# Substitutions in a minibinder against YlbF

Target, the regulatory protein YlbF from Loigolactobacillus: MIISENSVALLEQADRLAEAFAASAVFAAYQKQSQILAKDQAAQRQIATLQTLKTDYQQIKPYGHYAPGYRQLKHRLQQKTREVMLLPSVAAFKRAEMDLQTVLDEMSVQLASCVSPDVKVATGNPFYLTDRTKTDCISRSE

Starting binder, 63 residues: MSEAERLYIEIYKEAGGTEEEAKEIIEELKKKPDYEKALASAILLAELIRKGKLPAEAFKLFS

A model of the two together, with the target as the first chain:
């Protein structure tokens, strides 16, 4: 239900950025590492154990040392977290995830001009601002 | 509610979420130092999920 020129321009820019993102090497690396991690059954078992510990800890955390085994559960959670983050497939996925977040952040700066046309987001890359001339949200030009 | 916020809610719903979830996310985004950039990130992420480029679990990756 998009009926304004500004909403259409915002959606068109978001769609263009989404397509560029989907074609990027960073996205391909993220997909590859996601698949590797999903197929690593040893890592998946450790992740499942970690999730159980997180759930158990969150249930007793409000009670603190009044809860039986609070300190033991907290220490076990910390230890398991460290163990999981050091697993090769987990570490590789986390690095790919960080790279993906960086690219998405860069693209978000480009899109932000469409969210607030009258406010230039911290004038990051003037090159992008000056190379866009048509229906982009940066400025009106004929 | 701005047109960008309305657009985000629509995209988020089409990506498989609920309107109430989208409104809660907007309230959290307003707490960030640069709300316009934060909302732009959310719109882009929701669009990627709507187009099938990221799984729905990706909403948690960047929050």
């Amino acid at each position: 239900m998009i009926i304004s020129e500004n909403s259409v321009a915002l959606l068109e820019q978001a769609d263009r950025l989404a397509e560029a993102f989907a074609a990027s090497a960073v996205f391909a690396a993220y997909q590859k590492q996601s698949q590797i991690l999903a197929k690593d059954q040893a890592a998946q078992r450790q992740i499942a154990t970690l999730q159980t510990l997180k759930t158990d800890y969150q249930q007793i955390k409000p009670y603190g040392h009044y809860a039986p085994g609070y300190r033991q559960l907290k220490h076990r959670l910390q230890q398991k977290t460290r163990e999981v983050m050091l697993l090769p497939s987990v570490a590789a996925f986390k690095r790919a995830e960080m790279d993906l977040q960086t690219v998405l952040d860069e693209m978000s700066v480009q899109l932000a001009s469409c969210v607030s046309p009258d406010v230039k987001v911290a004038t990051g890359n003037p090159f992008y601002l000056t190379d866009r001339t048509k229906t982009d949200c940066i400025s009106r030009s004929e | 509610m701005s047109e960008a916020e309305r657009l985000y809610i629509e995209i988020y719903k089409e990506a498989g979420g609920t309107e109430e979830e989208a409104k809660e996310i907007i309230e959290e985004l307003k707490k960030k130092p640069d709300y316009e950039k934060a909302l732009a990130s959310a719109i882009l992420l929701a669009e990627l999920i709507r187009k099938g480029k990221l799984p729905a679990e990706a909403f948690k990756l960047f929050s």

The site is a helical surface of the target, with nonpolar residues such as L17, F21, F27, L104, L111 and V115 alongside the acidic D15, E97 and D105. The binder meets it mainly through helix 3, with further contacts from helix 1, helix 4 and the loop preceding helix 4.

All structures and binding outcomes here are computed predictions, and none has been measured. Each variant is made from, and compared with, the best design so far, called the reference.

## A4Y and L48W

Entry for A4Y with L48W: a large predicted regression from the reference. Binder A4 in helix 1 lies against target V115, and L48 in helix 3 against target A18 and F21. With both enlarged, the binder cannot be placed reliably. Crowding is plausible, but neither substitution can be singled out. The starting design remains the reference.

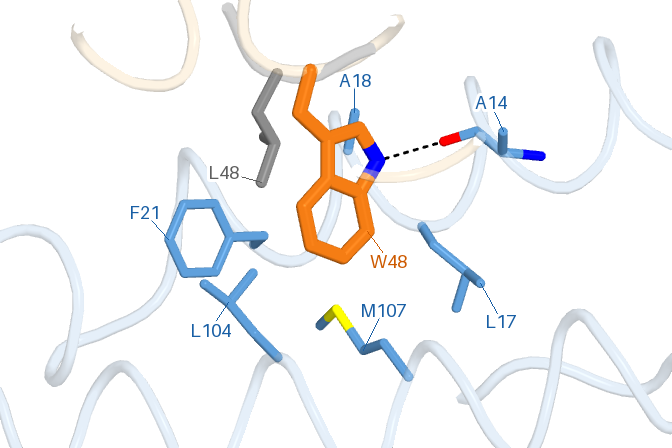
L48W near target A14, L17, A18, F21, L104 and M107, with the old side chain gray, the new one orange and target residues blue. The close-ups each come from a single predicted structure, whose polar contacts are dashed; the discussion ignores those that don't recur across predictions.

## E36A

For the E36A variant, the predicted verdict is beneficial. Binder E36 in helix 3 rests against target V115 and S116 and hydrogen-bonds to S116. Alanine only grazes target A112, V115 and V119, while neighboring binder Y35 gains contact with V119. Removing a charge from a largely nonpolar patch may be worth more than the lost hydrogen bond. E36A becomes the reference.

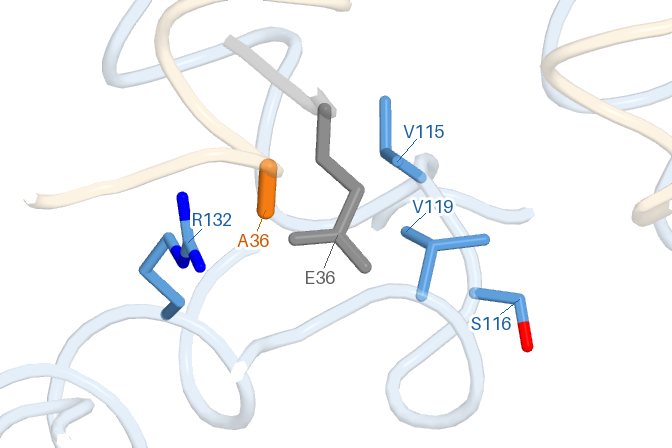
E36A with target V115, S116, V119 and R132.

## A4V and L54A

Note on A4V with L54A: predicted binding goes down. Valine at position 4 keeps target V115, adds L10 and D118, and makes a backbone hydrogen bond to D118. In the loop, shortening L54 to alanine leaves only a faint contact with target F27, and binder K51 loses target E19. The weakened contact with F27 is a likely cost, though the pair does not isolate it. Neither substitution is kept.

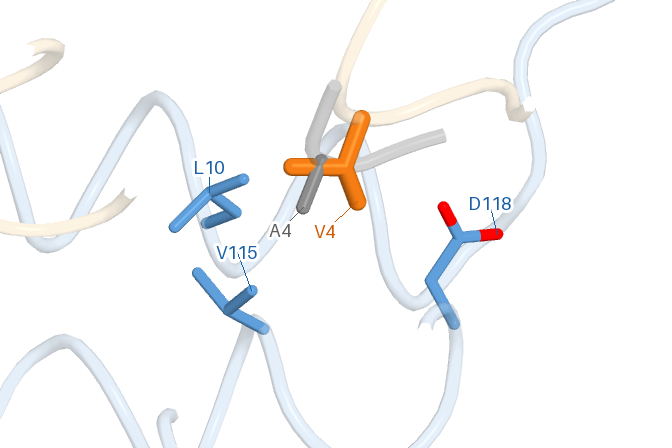
A4V with target L10, V115 and D118.

## L54K

Probably, L54K leaves the binder holding the target far less tightly, by this prediction. Leucine gives the loop a nonpolar contact with the ring of target F27, whereas the lysine variant has no dependable modelled position on the target. A charged tip seems poorly suited to this aromatic patch. L54 stays.

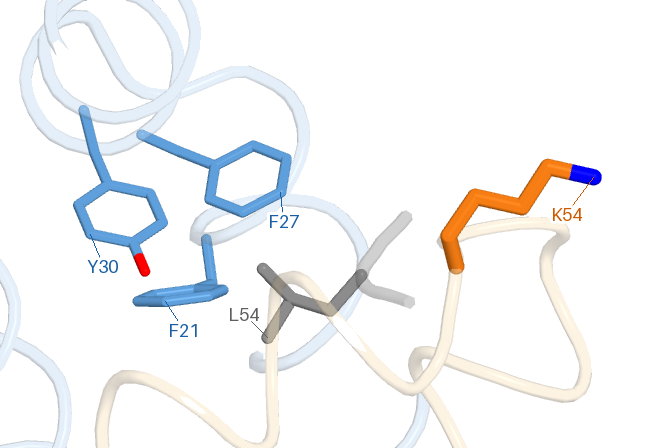
L54K near target F21, F27 and Y30.

## A4P

With A4P, the binder is expected to bind about as strongly as the reference. Proline keeps alanine's contact with target V115 and also reaches L10 and D118. The first turn of a helix often accommodates proline, which may explain the tolerance, but the added contacts bring no evident gain. A4 stays.

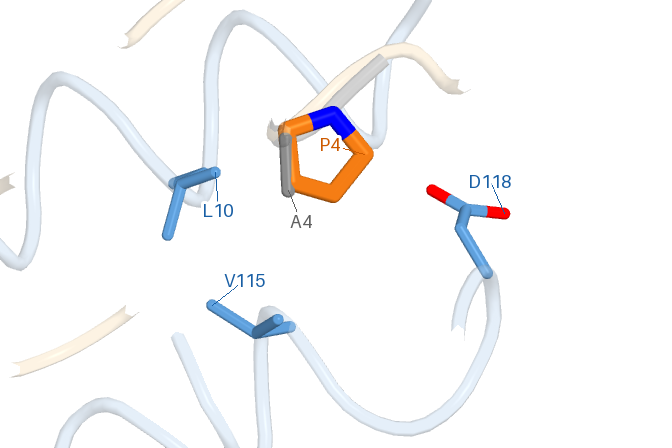
A4P with target L10, V115 and D118.

## S41R

Of the reference and the S41R variant, the better predicted binder is the variant. In the reference, S41 in helix 3 only brushes target S108. Arginine lies against target L104 and forms a salt bridge with D105, while binder L44 gains contacts with target A14, S108 and L111. A long side chain with a positive tip appears to suit a spot where a leucine adjoins an acid. S41R is carried forward.

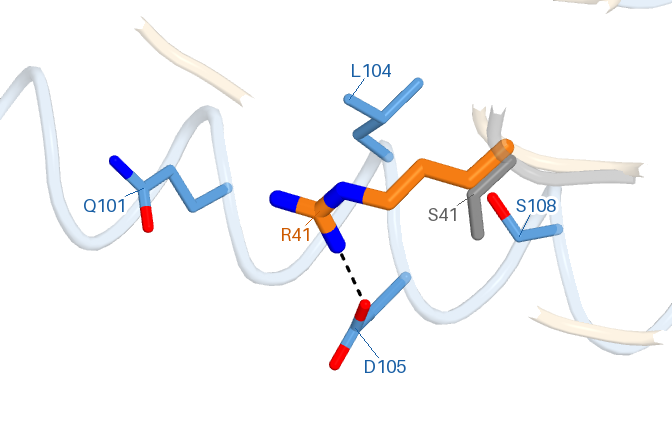
S41R with target Q101, L104, D105 and S108.

## L54G

Entry for L54G: a large regression in predicted binding. Glycine has no side chain to lay against target F27, and the contact almost vanishes. A new hydrogen bond from binder S2 to target D118 does not make up for it. The lost nonpolar surface probably matters, perhaps along with a looser loop. The reference stands.

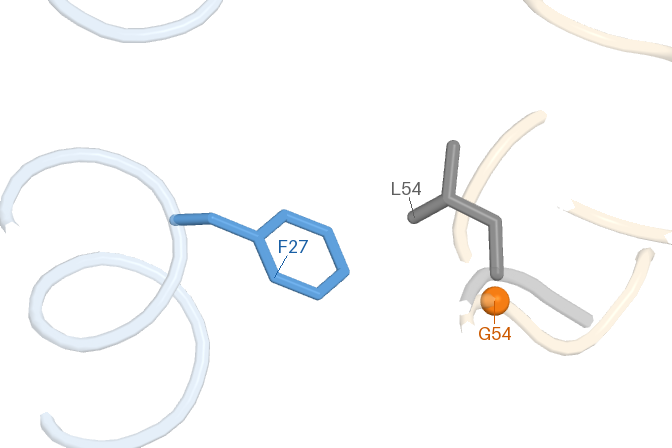
L54G with target F27.

## L61M

For the L61M variant, the predicted verdict is inconsequential. Binder L61 in helix 4 rests against target E97, while methionine makes only light contact with target Y30, E97 and Q101. Neither side chain can pair with the glutamate's charge, which may be why the exchange matters little. L61M is not kept.

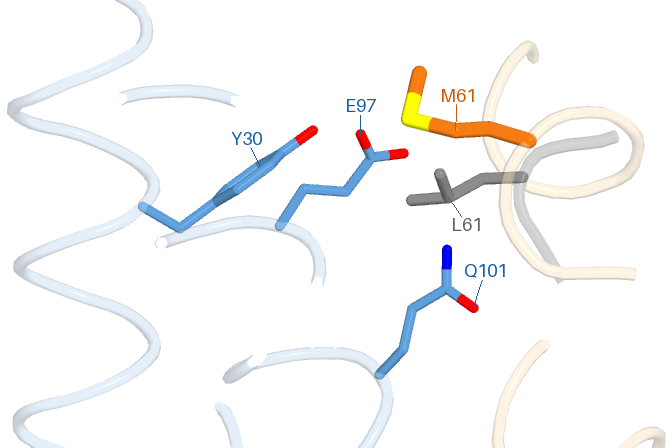
L61M with target Y30, E97 and Q101.

## R41V

Note on R41V: predicted binding goes down sharply. Valine touches target S108 but gives up both the contact with L104 and the salt bridge to D105. Elsewhere, binder K53 gains target F27 and binder F62 loses target L100. The result suggests that position 41 needs reach and charge, which a short nonpolar group cannot supply. R41 stays.

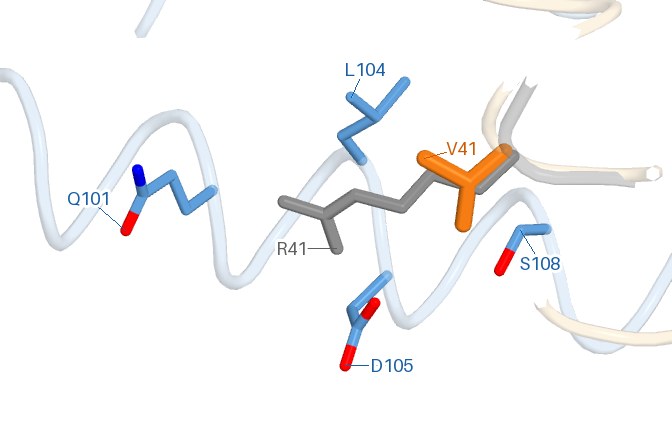
R41V with target Q101, L104, D105 and S108.

## K37S and A40I

Probably, K37S with A40I leaves the binder attached far less tightly, as no trustworthy complex is predicted. In helix 3 of the reference, K37 forms a salt bridge with target D105 and touches V109, while A40 nestles against target S108, L111 and A112. The pair removes a charge and adds bulk in a close space, and either could be responsible. Both are dropped.

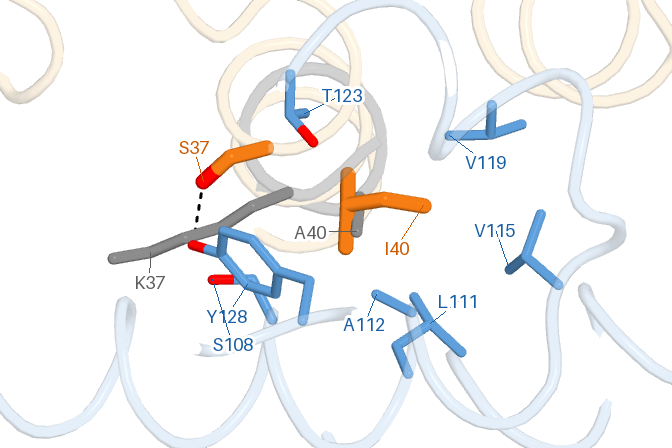
A40I and K37S near target S108, L111, A112, V115, V119, T123 and Y128.

## L61F

With L61F, the binder is expected to bind about as strongly as the reference. Phenylalanine rests against target E97 just as leucine does, and the larger ring finds no new partner. As with methionine, a different nonpolar shape seems to offer little beside this acid. The reference is unchanged.

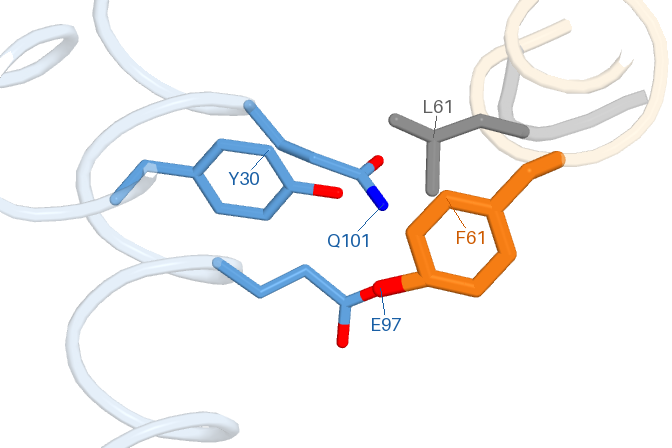
L61F with target Y30, E97 and Q101.

## R41I and L61I

Of the reference and the variant with R41I and L61I, the better predicted binder is the reference, by a wide margin. Like valine, I41 touches target S108 and gives up L104 and the D105 salt bridge. I61 moves from target E97 to Q101, with a backbone hydrogen bond there. Binder K37 also loses target V109, and binder L44 loses target A14. The resemblance to R41V points toward position 41, although L61I is not tested alone. Neither is kept.

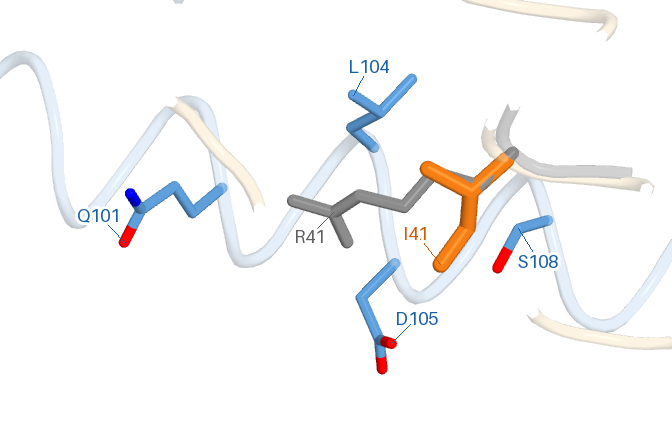
R41I with target Q101, L104, D105 and S108.

## E47T and L61K

Entry for E47T with L61K: a predicted improvement on the reference. Binder E47 in helix 3 holds a negative charge close to target D15. Threonine removes it while keeping contact with target A18, and binder R50 now forms a salt bridge with D15 as K51 settles against the same residue. In helix 4, K61 keeps leucine's contact with target E97 and adds a salt bridge to it, plus a hydrogen bond to target Y30.

Some contacts go: binder L44 loses target A14 and S108, and K51 no longer rests against target E19. Both substitutions plausibly improve the charge match, so the gain cannot be assigned to either. The pair is carried forward.

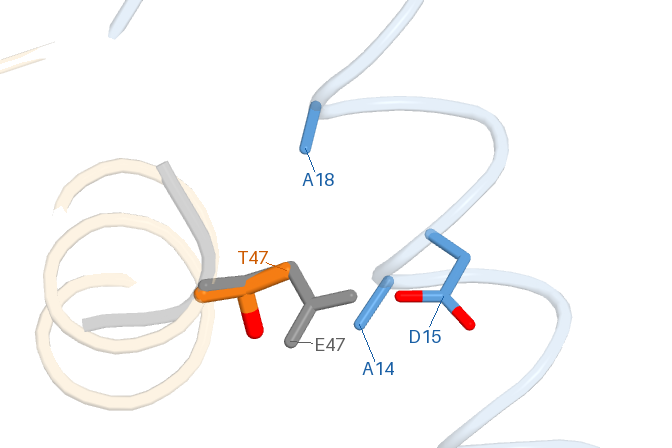
E47T with target A14, D15 and A18.

## A40I

For the variant with A40I alone, the predicted verdict is detrimental. Isoleucine keeps alanine's contacts with target L111 and A112 and adds L10, and binder F62 gains target E97. However, binder K37 loses both its D105 salt bridge and its contact with V109, and binder I43 loses target L111. The extra bulk may wedge helix 3 away from the target, which would also fit the earlier result with K37S. A40 stays.

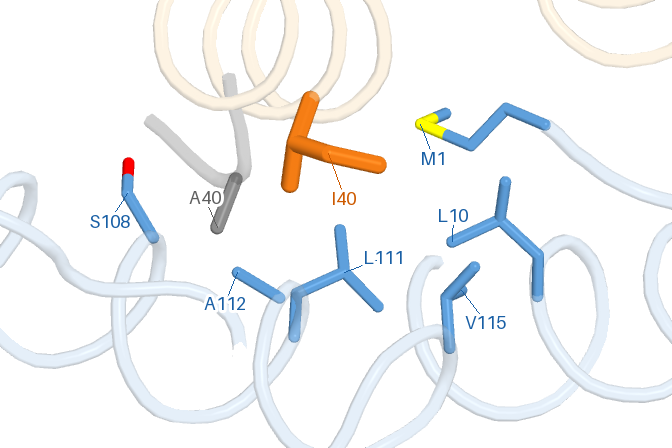
A40I with target M1, L10, S108, L111, A112 and V115.

## L7Y

Note on L7Y: predicted binding stays roughly put. Tyrosine in helix 1 covers target L10 and L11, as leucine does, so there seems to be room for a ring. Binder K51 shifts its contact from target D15 to E19, and the salt bridge from binder R50 to D15 disappears without evident cost. L7 stays.

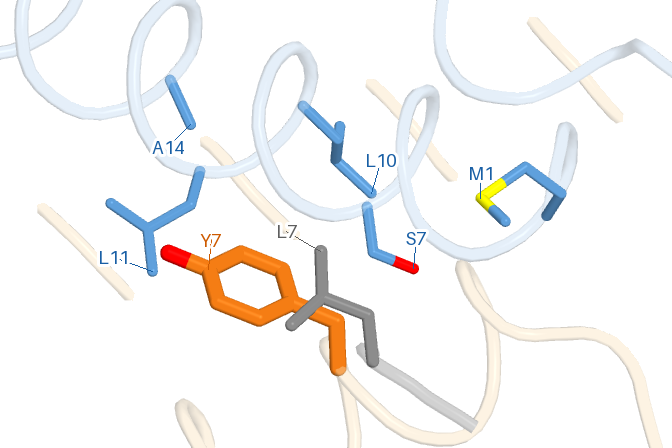
L7Y with target M1, S7, L10, L11 and A14.

## L54P

Probably, L54P leaves the binder holding the target less tightly, as modelled. Proline only skims target F27 and Q31, and the salt bridge between binder K61 and target E97 is lost. Although nonpolar, proline likely lacks leucine's reach toward F27, and its constrained backbone may disturb helix 4. The substitution is dropped.

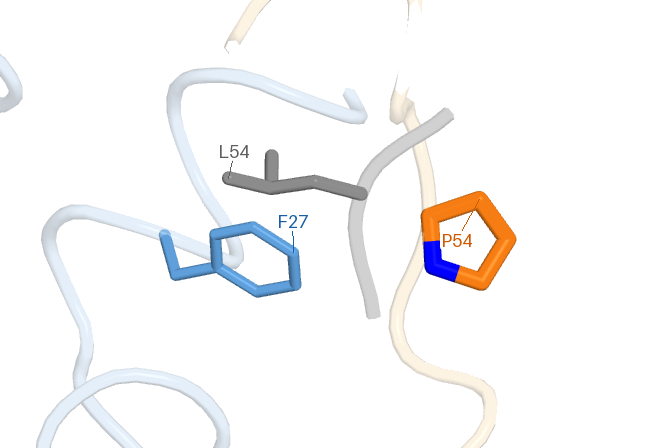
L54P with target F27.

## L7I

With L7I, the binder is expected to bind about as strongly as the reference. Isoleucine keeps target L10 and L11 and also touches S7. The salt bridge from binder R50 to target D15 again disappears with little effect, suggesting that it is dispensable. L7 is retained.

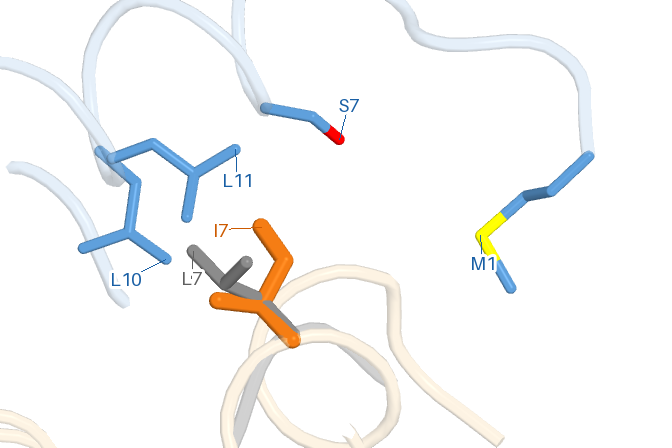
L7I with target M1, S7, L10 and L11.

## E57R

Of the reference and the E57R variant, neither is clearly the better predicted binder. Position 57 in helix 4 makes no lasting contact with the target as either glutamate or arginine. Reversing a charge seems to do little without a partner in reach. E57 stays.

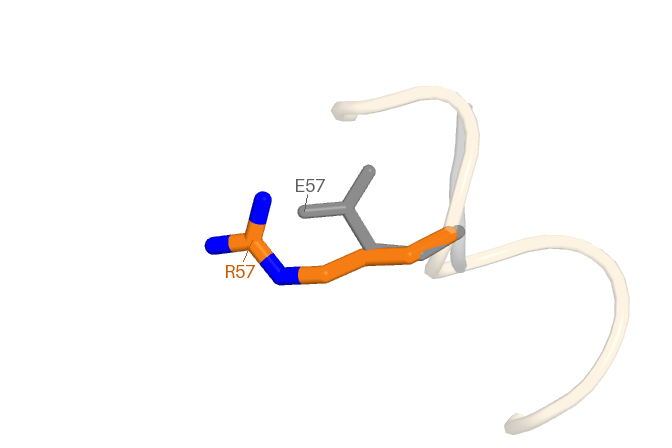
E57R, with no target residue close enough to be drawn.

## The resulting design

The best design carries E36A, S41R, E47T and L61K. It is predicted to bind far better than the start, with a confidently modelled interface.

Final binder: MSEAERLYIEIYKEAGGTEEEAKEIIEELKKKPDYAKALARAILLATLIRKGKLPAEAFKKFS

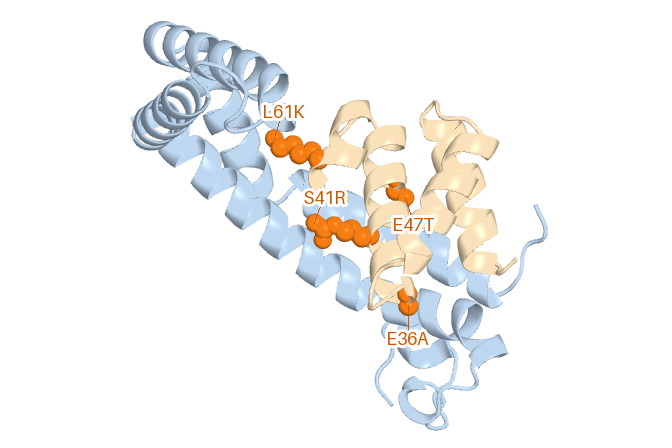
The whole final complex, with the target pale blue, the binder pale orange and the side chains that differ from the start as orange spheres.

## What this target wants from a binder

The predictions favor a nonpolar face on helix 3. Binder A40 and I43 meet target L111, L44 meets target L17, A18 and M107, and L48 meets target A18 and F21. Binder L45 and, from helix 4, F62 cover target L104. Most of these roles rest on modelled contacts alone, but position 40 is tested directly and favors small alanine over isoleucine. In the loop, position 54 favors leucine against target F27, and shorter or charged replacements are best avoided.

Around that face, the predictions favor positive side chains within reach of the target's acids. The strongest case is binder R41, which spans target L104 and D105 and is poorly replaced by a short nonpolar residue. Binder K37 also pairs with D105, K51 with target D15 and E19, and K61 with target E97. Alanine is preferred to glutamate at position 36. Neutral threonine at position 47, near target D15, is favored too, though only shown together with K61.

Binder positions 4, 7 and 57 tolerate the single substitutions tried without a predicted gain, as does position 61 when it stays nonpolar. Added contacts alone are a poor guide, and the predictions argue against bulk that gains one contact while displacing its neighbors.